Client: A leucine on a helix of the target, a thioredoxin domain protein from Pseudomonadota, sits ringed by side chains of my nanobody. The target is: MQNTQMNKADIEQLKGLTVIEFGTNWCSYCQAAQAIIAKALLNYPNVKHIKIEDGKGQRLGRLYIVKLWPTLIFLKDGIELTRLVRPNNEQAISDALHQITNETSH

The starting nanobody, numbered sequentially rather than by an antibody scheme, is: QVQLVESGGGVVQPGRSLRLSCAASGSGGKIIAGGWYRQAPGKQRELVASIDIEFGITNYADSVKGRFTISRDNSKNTMYLQMNSLKPEDTAVYYCYAKFMIPPLKGGYYYDSYWGQGTQVTVSS

A model of the two together, with the target as the first chain:
């Protein structure tokens, strides 16, 4: 079943703070990251979380140069400020969330 | 469209208890995460308690640990904040928030936070 997907323009038009998670449901690194992602995001209710399927035939991951899963891209107003590749601890995610909330806030 | 209905606030004396409720209504899915923030006059909005349903993770501000308990009734799509041993410094407007996952027919790819209108809690000596 095909769902409507976001394209790059949709992402660039986002307002506020966003974390985009590129990955797949069958990827073991993705599965292992779900709890630490949930825990980190729990303290950031105003950060949107968008999960995007990546893999064969998926263009958006290519446009963002996603090489490994999961990749978390941290955005403010549609602009990437930082990214994490295969995060394995909550603190790394929390630090990135703190970064996009504070010093780079406009 | 999802709406959050808050209830349970009021005026109480120090040492007493209140229970806040935050119920989701509308066509949104089930709550997957949420919590309460509070804002006292002249202060920034601060986290009080939060909960993630899938992983059973809770978090509390240090100032309320041991006194407040966040919980959820899955059958009623409702969150609760039990506030025991209330102190004057707990006086604030309490805002609930909830996150929902967008169903697959609408992209199934993100969730957003919805906020309640706020409930006044006043603890007067």
């Amino acid at each position: 079943m095909q769902n409507t997907q976001m394209n790059k323009a949709d992402i660039e038009q986002l307002k506020g703070l966003t974390v985009i998670e590129f990955g797949t449901n069958w990827c073991s690194y993705c599965q292992a990251a779900q709890a630490i992602i949930a825990k980190a995001l729990l303290n950031y209710p105003n950060v949107k979380h968008i999960k995007i399927e990546d893999g064969k035939g998926q263009r958006l991951g290519r446009l963002y140069i996603v090489k490994l899963w999961p990749t978390l891209i941290f955005l403010k107003d549609g602009i990437e400020l930082t990214r994490l590749v295969r995060p394995n601890n909550e603190q790394a995610i929390s630090d990135a969330l703190h970064q996009i909330t504070n010093e780079t806030s406009h | 469209q999802v709406q959050l209905v808050e209830s349970g606030g009021g005026v109480v004396q120090p040492g007493r208890s209140l229970r806040l409720s935050c119920a989701a209504s509308g066509s949104g899915g089930k709550i997957i995460a949420g919590g309460w923030y509070r804002q006292a006059p002249g202060k920034q909005r601060e986290l009080v308690a939060s909960i993630d349903i899938e992983f059973g993770i809770t978090n509390y501000a240090d100032s309320v640990k041991g006194r407040f308990t966040i919980s959820r009734d899955n059958s009623k799509n409702t969150m609760y904040l039990q506030m025991n041993s209330l102190k004057p410094e707990d006086t604030a407007v309490y805002y609930c928030y909830a996150k929902f996952m967008i169903p697959p027919l609408k992209g199934g790819y993100y969730y957003d936070s919805y906020w309640g209108q706020g409930t006044q809690v006043t603890v007067s000596s």

What holds them together?

Consultant: Every structure and binding outcome here comes from a model, not a measurement. That leucine is target Leu42, surrounded by binder Ser50, Asp52 and Ile57, with Tyr97 hydrogen bonding to its backbone. Binder Tyr37 and Trp115 rest against target Pro45, while CDR3 reaches the target strand running from Lys48 to Glu53. The best design so far, at first this one, is the template for each variant.

Client: What does D52Q/F55I/G107K do?

Consultant: Predicted binding is much weaker. In the template, binder Asp52 meets target Leu42, Phe55 covers Gln34, Ala35 and Ala38, and Gly107 grazes Thr4. The variant has no reliable placement, so contacts cannot single out a culprit.

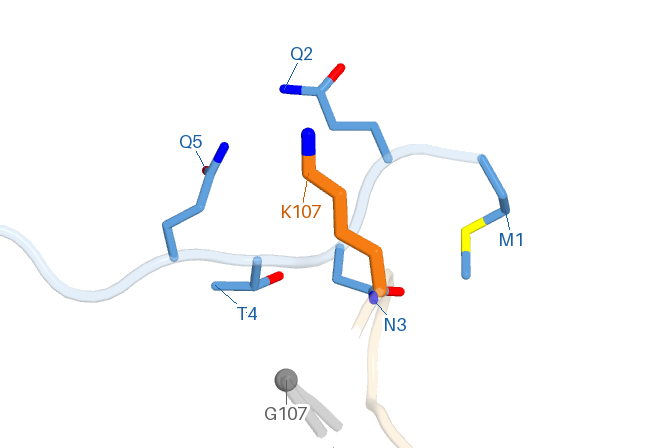
G107K, overlaid on the earlier pose, near target Thr4 and Gln5, with the old side chain gray, the new orange and the target blue. Dashes in these pictures mark polar contacts in a single prediction; a bond that most other predictions lack is treated as absent in the text.

Client: And F55L alone?

Consultant: It is predicted to be harmful, and the pose is again uncertain. The small target residues Ala35 and Ala38 probably leave a flat patch that this CDR2 ring covers better than a branched leucine can.

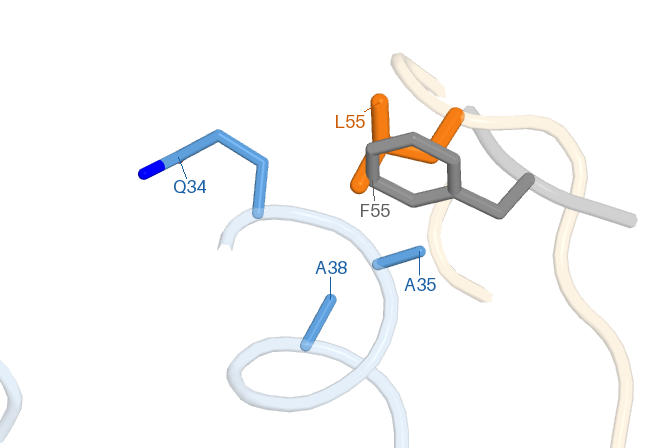
F55L beside target Gln34, Ala35 and Ala38.

Client: What about Y110I/D112I in CDR3?

Consultant: Predicted binding is stronger, and this becomes the template. Binder position 110 trades target His49 for Ile50, while Tyr111 gains contact with Lys51. Ile112 still leans on target Lys48, without the aspartate's salt bridge. Isoleucine favors extended backbone, so the pair may help CDR3 lie along the strand, though neither edit earns separate credit.

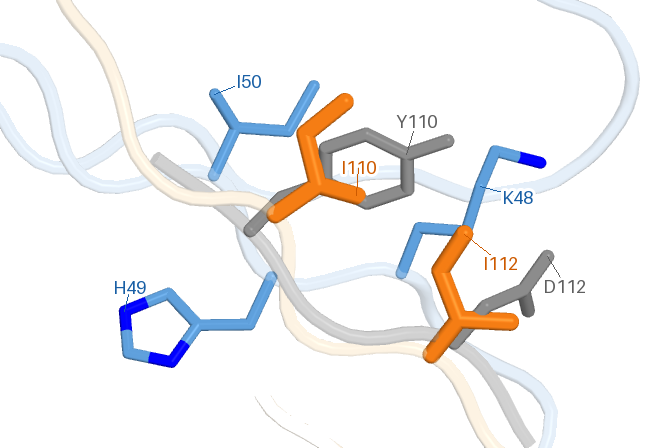
Y110I/D112I with target Lys48, His49 and Ile50.

Client: How does K99A/Y109R/S113G fare?

Consultant: Predicted binding is far weaker, with no dependable pose. In the template, binder Lys99 brushes target Leu41, Tyr109 pairs its backbone with Lys51, and Ser113 hydrogen bonds to the backbone of Pro45. Any of these edits could be responsible.

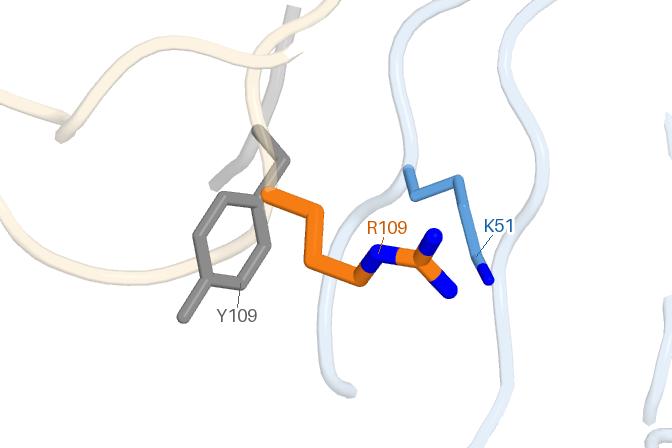
Y109R, overlaid on the earlier pose, near target Lys51.

Client: Suppose we take only Y109R?

Consultant: That is predicted to be helpful, and it joins the template. The backbone bond to target Lys51 persists, and binder Lys106 gains one to Gln5. The contacts do not explain why arginine is favored beside a lysine. The previous loss now points toward K99A or S113G.

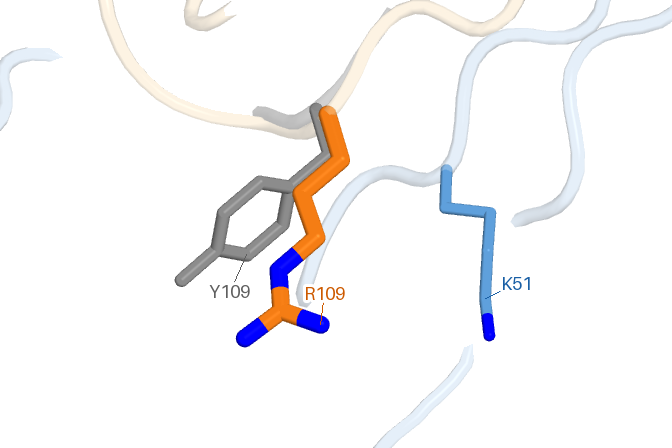
Y109R beside target Lys51.

Client: What happens with F55L/G107R?

Consultant: Predicted binding is weaker. Binder position 107 swaps its backbone bond from target Thr4 to Glu53, and the arginine adds a salt bridge to Glu53 and a hydrogen bond to Gln58. But Leu55 only skims the helix, and binder Ile57 leaves Leu42. The new polar contacts apparently cannot make up for that.

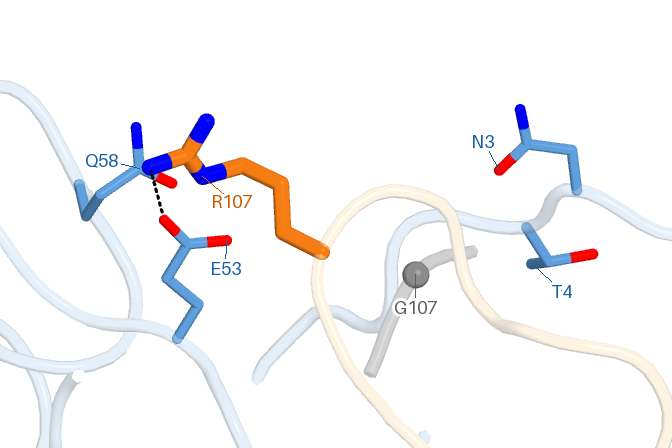
G107R among target Asn3, Thr4, Glu53 and Gln58.

Client: And F55L by itself on this template?

Consultant: It is predicted to be very harmful. Leucine scarcely reaches target Gln34, Ala35 and Ala38, and binder Ile57 again loses Leu42. The ring therefore seems both to cover its own patch and to keep its CDR2 neighbor seated.

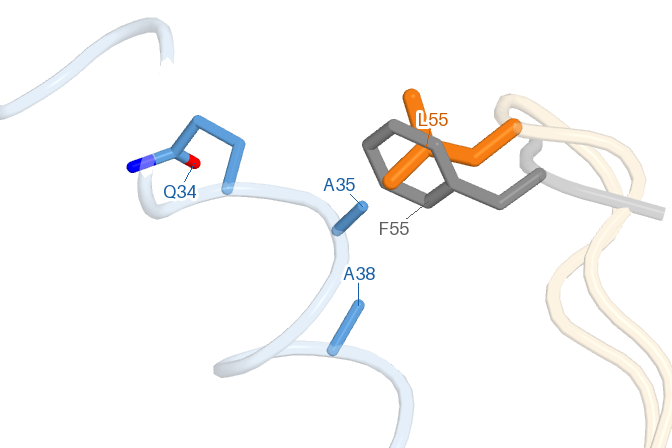
F55L facing target Gln34, Ala35 and Ala38.

Client: What comes of Y97L/G107Y/I110L?

Consultant: Much weaker predicted binding. Binder Leu97 keeps target Pro45 but lacks the hydroxyl that bonds to the Leu42 backbone. Leu110 holds Ile50 but drops Lys48. Tyr107 moves from Thr4 to Gln5, Glu53 and Gln58, and binder Lys106 loses its backbone bonds to Gln5 and Met6. Several of these losses could contribute.

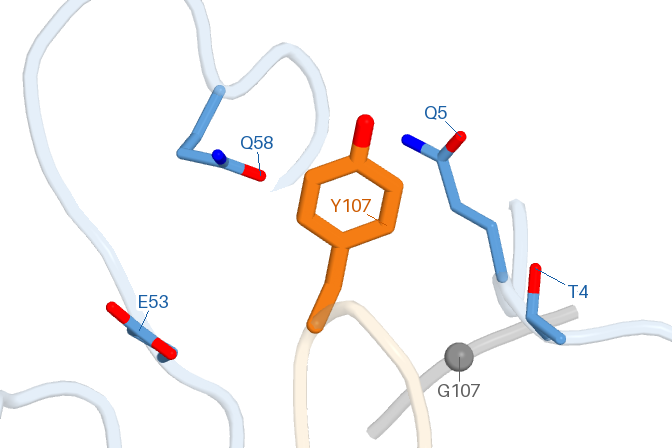
G107Y, with the old binder overlaid on the new pose, near target Thr4, Gln5, Glu53 and Gln58.

Client: Does K106P matter?

Consultant: It is predicted to be harmless but no help, so the template stands. The lysine's backbone bonds to target Gln5 and Met6 and its salt bridge to Asp10 give way to a proline touching Thr4. Binder Gly107 gains a backbone bond to Glu53, which may compensate.

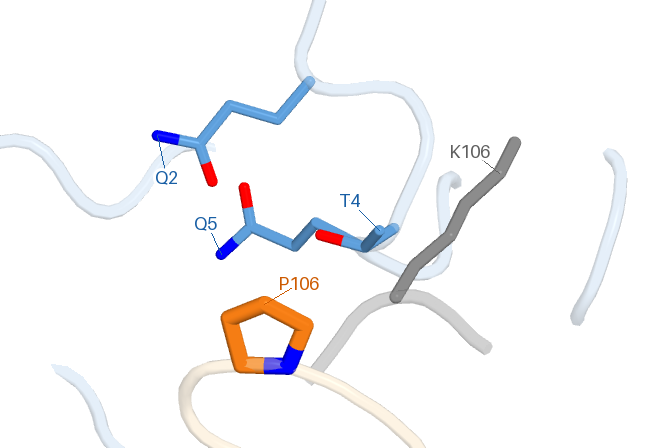
K106P, with the old binder overlaid on the new pose, near target Gln2, Thr4 and Gln5.

Client: And K106P/G108I/Y111F together?

Consultant: Here predicted binding is stronger, giving a new template. Binder Pro106 has no lasting target contact, and Gly107 again pairs with Glu53. Where Gly108 only grazed target Lys51, Ile108 nestles against the hydrophobic Met6. Phe111 keeps the tyrosine's contacts with His49 and Lys51. Since K106P alone is neutral, the gain probably involves G108I, Y111F or both.

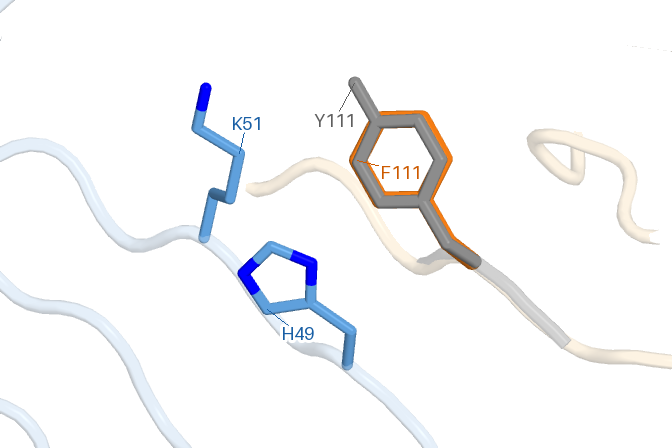
Y111F beside target His49 and Lys51.

Client: What about S50F/D52L/Y97W, around the target's leucine?

Consultant: The set is predicted to be very harmful. Binder Phe50 spans target Lys39 and Leu42, Leu52 shifts from Leu42 to Ala38, and Trp97 touches Leu42 but loses the backbone bond and Pro45. Binder Tyr37, Phe55 and Ile57 also shed contacts. The extra bulk probably crowds an already close fit.

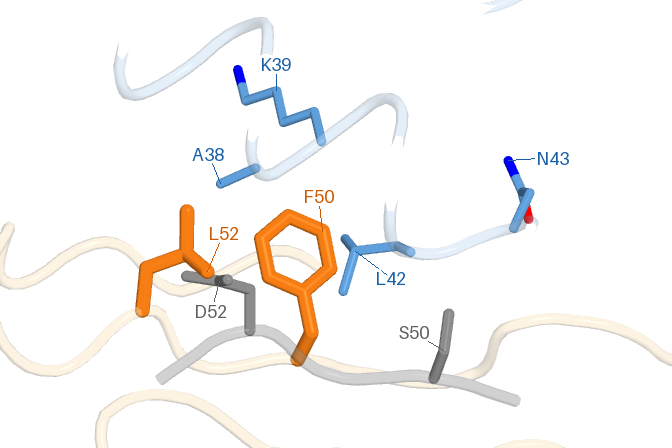
D52L and S50F with target Ala38, Lys39, Leu42 and Asn43.

Client: How does G107R do alone?

Consultant: Predicted binding is about the same, so glycine stays. Arginine keeps the backbone bond to target Glu53 and adds a salt bridge there, plus a hydrogen bond to Gln58. Such pairings may repay little more than the cost of displacing water and restraining a long side chain.

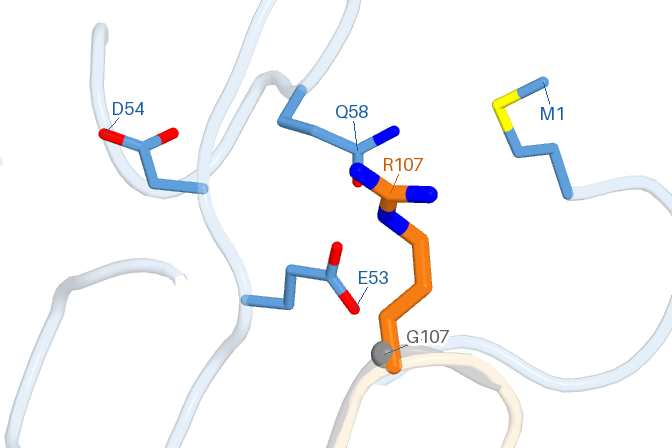
G107R near target Met1, Glu53, Asp54 and Gln58.

Client: And R109Q/I112D?

Consultant: The pair is predicted to be harmless, without earning a place in the template. Binder Gln109 retains the backbone bond to target Lys51, losing both the side-chain contact and the nearby like charge. Asp112 restores the salt bridge to Lys48. Each effect may be small, or they may cancel.

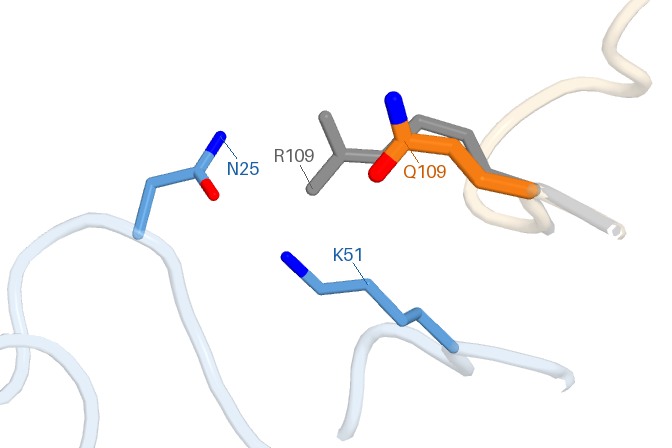
R109Q near target Asn25 and Lys51.

Client: What do you make of F55Y/L105S?

Consultant: Predicted binding hardly moves, and the template is kept. Binder Tyr55 covers target Gln34, Ala35 and Ala38 as phenylalanine does, consistent with a preference for an aromatic ring. Ser105 gives up the leucine's contact with Thr4, apparently at little cost.

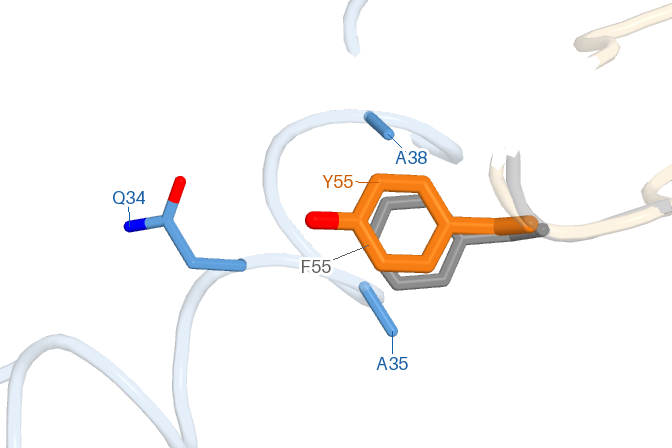
F55Y against target Gln34, Ala35 and Ala38.

Client: How about Y97F/I108P/F111M?

Consultant: Predicted binding is far weaker. Binder Phe97 keeps target Pro45 but cannot hydrogen bond to Leu42. Pro108 still meets Met6 and Met111 still meets His49 and Lys51, yet binder Gly107 loses its backbone bond to Glu53. The missing hydroxyl is one suspect, and proline disturbing the strand pairing is another.

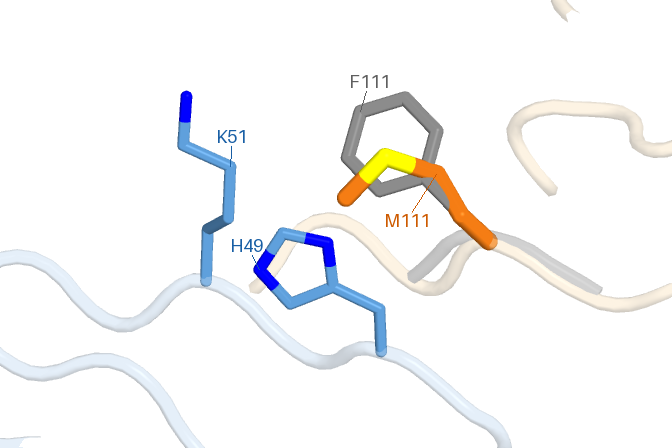
F111M beside target His49 and Lys51.

Client: Where does I110D/F111L land?

Consultant: It is predicted to be strongly harmful. Binder Asp110 hardly reaches target His49 and Ile50, whereas isoleucine lies against Lys48 and Ile50. Leu111 keeps the ring's partners, but binder Arg109 and Ile112 lose side-chain contact with Lys51 and Lys48. A charge facing the hydrophobic Ile50 is the likelier cause, though the edits are not separated.

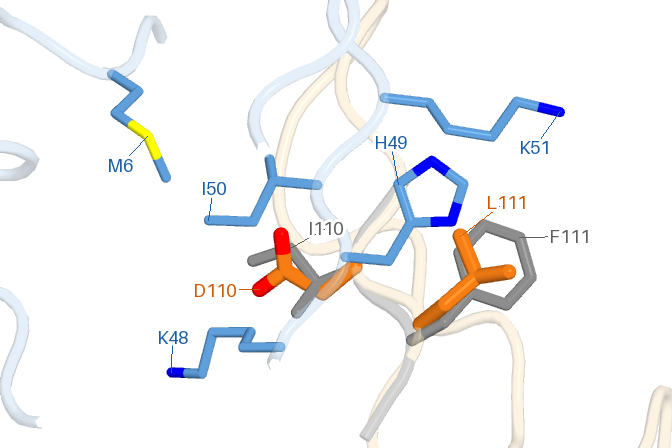
F111L and I110D with target Met6 and the strand from Lys48 to Lys51.

Client: What is the effect of K99I/G107A?

Consultant: Predicted binding is much weaker. Binder position 99 loses a faint contact with target Leu41, and Ala107 loses the backbone bond to Glu53. Arginine is tolerated at 107, so simply losing glycine is an unlikely explanation. Lys99 may help shape the loop, but its sparse contacts do not show that.

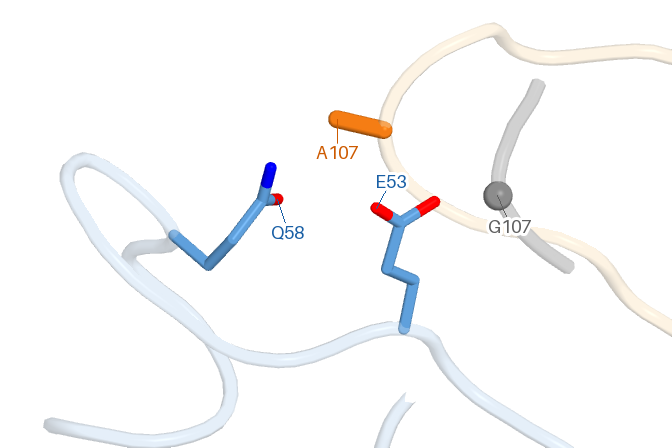
G107A near target Glu53 and Gln58.

Client: And I112D on its own?

Consultant: It is predicted to be harmless, with no gain, so isoleucine stays. Aspartate still lies against target Lys48 and adds a salt bridge, while binder Trp115 loses some contact with Asn46. Lysine offers both a hydrocarbon stem and a charged tip, which may be why either partner serves. This hints that Y110I drives the earlier gain from Y110I/D112I.

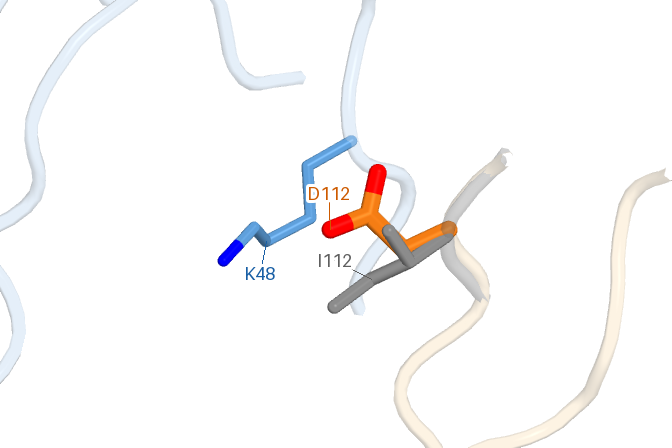
I112D beside target Lys48.

Client: Which design comes out best overall?

Consultant: The one carrying K106P/G108I/Y109R/Y110I/Y111F/D112I. Its predicted binding is much stronger than the start's, and its interface is modelled with confidence: QVQLVESGGGVVQPGRSLRLSCAASGSGGKIIAGGWYRQAPGKQRELVASIDIEFGITNYADSVKGRFTISRDNSKNTMYLQMNSLKPEDTAVYYCYAKFMIPPLPGIRIFISYWGQGTQVTVSS

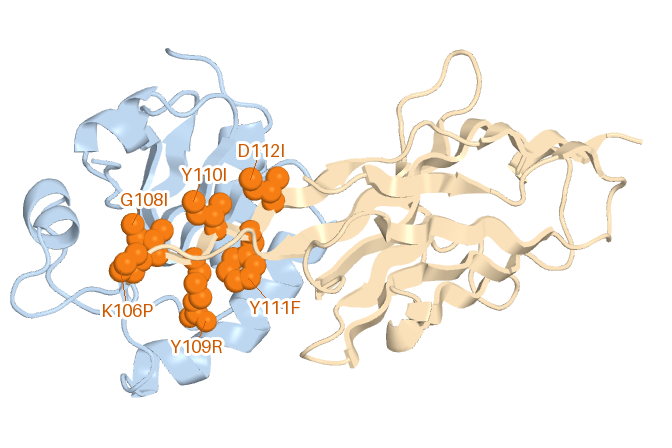
The final complex, with the target pale blue, the binder pale orange and side chains that differ from the start as orange spheres.

Client: So what does this target want from a binder?

Consultant: The predictions favor a close fit on the helix together with a paired strand. On the helix, they favor phenylalanine or tyrosine at binder position 55, over target Ala35 and Ala38, with modest side chains at 50 and 52 and Ile57 around Leu42. They favor keeping binder Tyr97, whose hydroxyl reaches the Leu42 backbone, and Lys99, although both are only changed alongside other edits. Binder Tyr37, Ser113 and Trp115 surround target Pro45.

Along the strand, the favored design pairs the backbone of binder positions 107, 109 and 111 with target Glu53, Lys51 and His49. It sets isoleucines at 108 and 110 against Met6 and Ile50, and a ring at 111. Arginine beats tyrosine at 109, and 112 accepts isoleucine or aspartate. Added salt bridges bring no clear predicted gain. Avoid leucine at 55, and be wary of bulk around target Leu42, proline at binder position 108 and a charge facing target Ile50.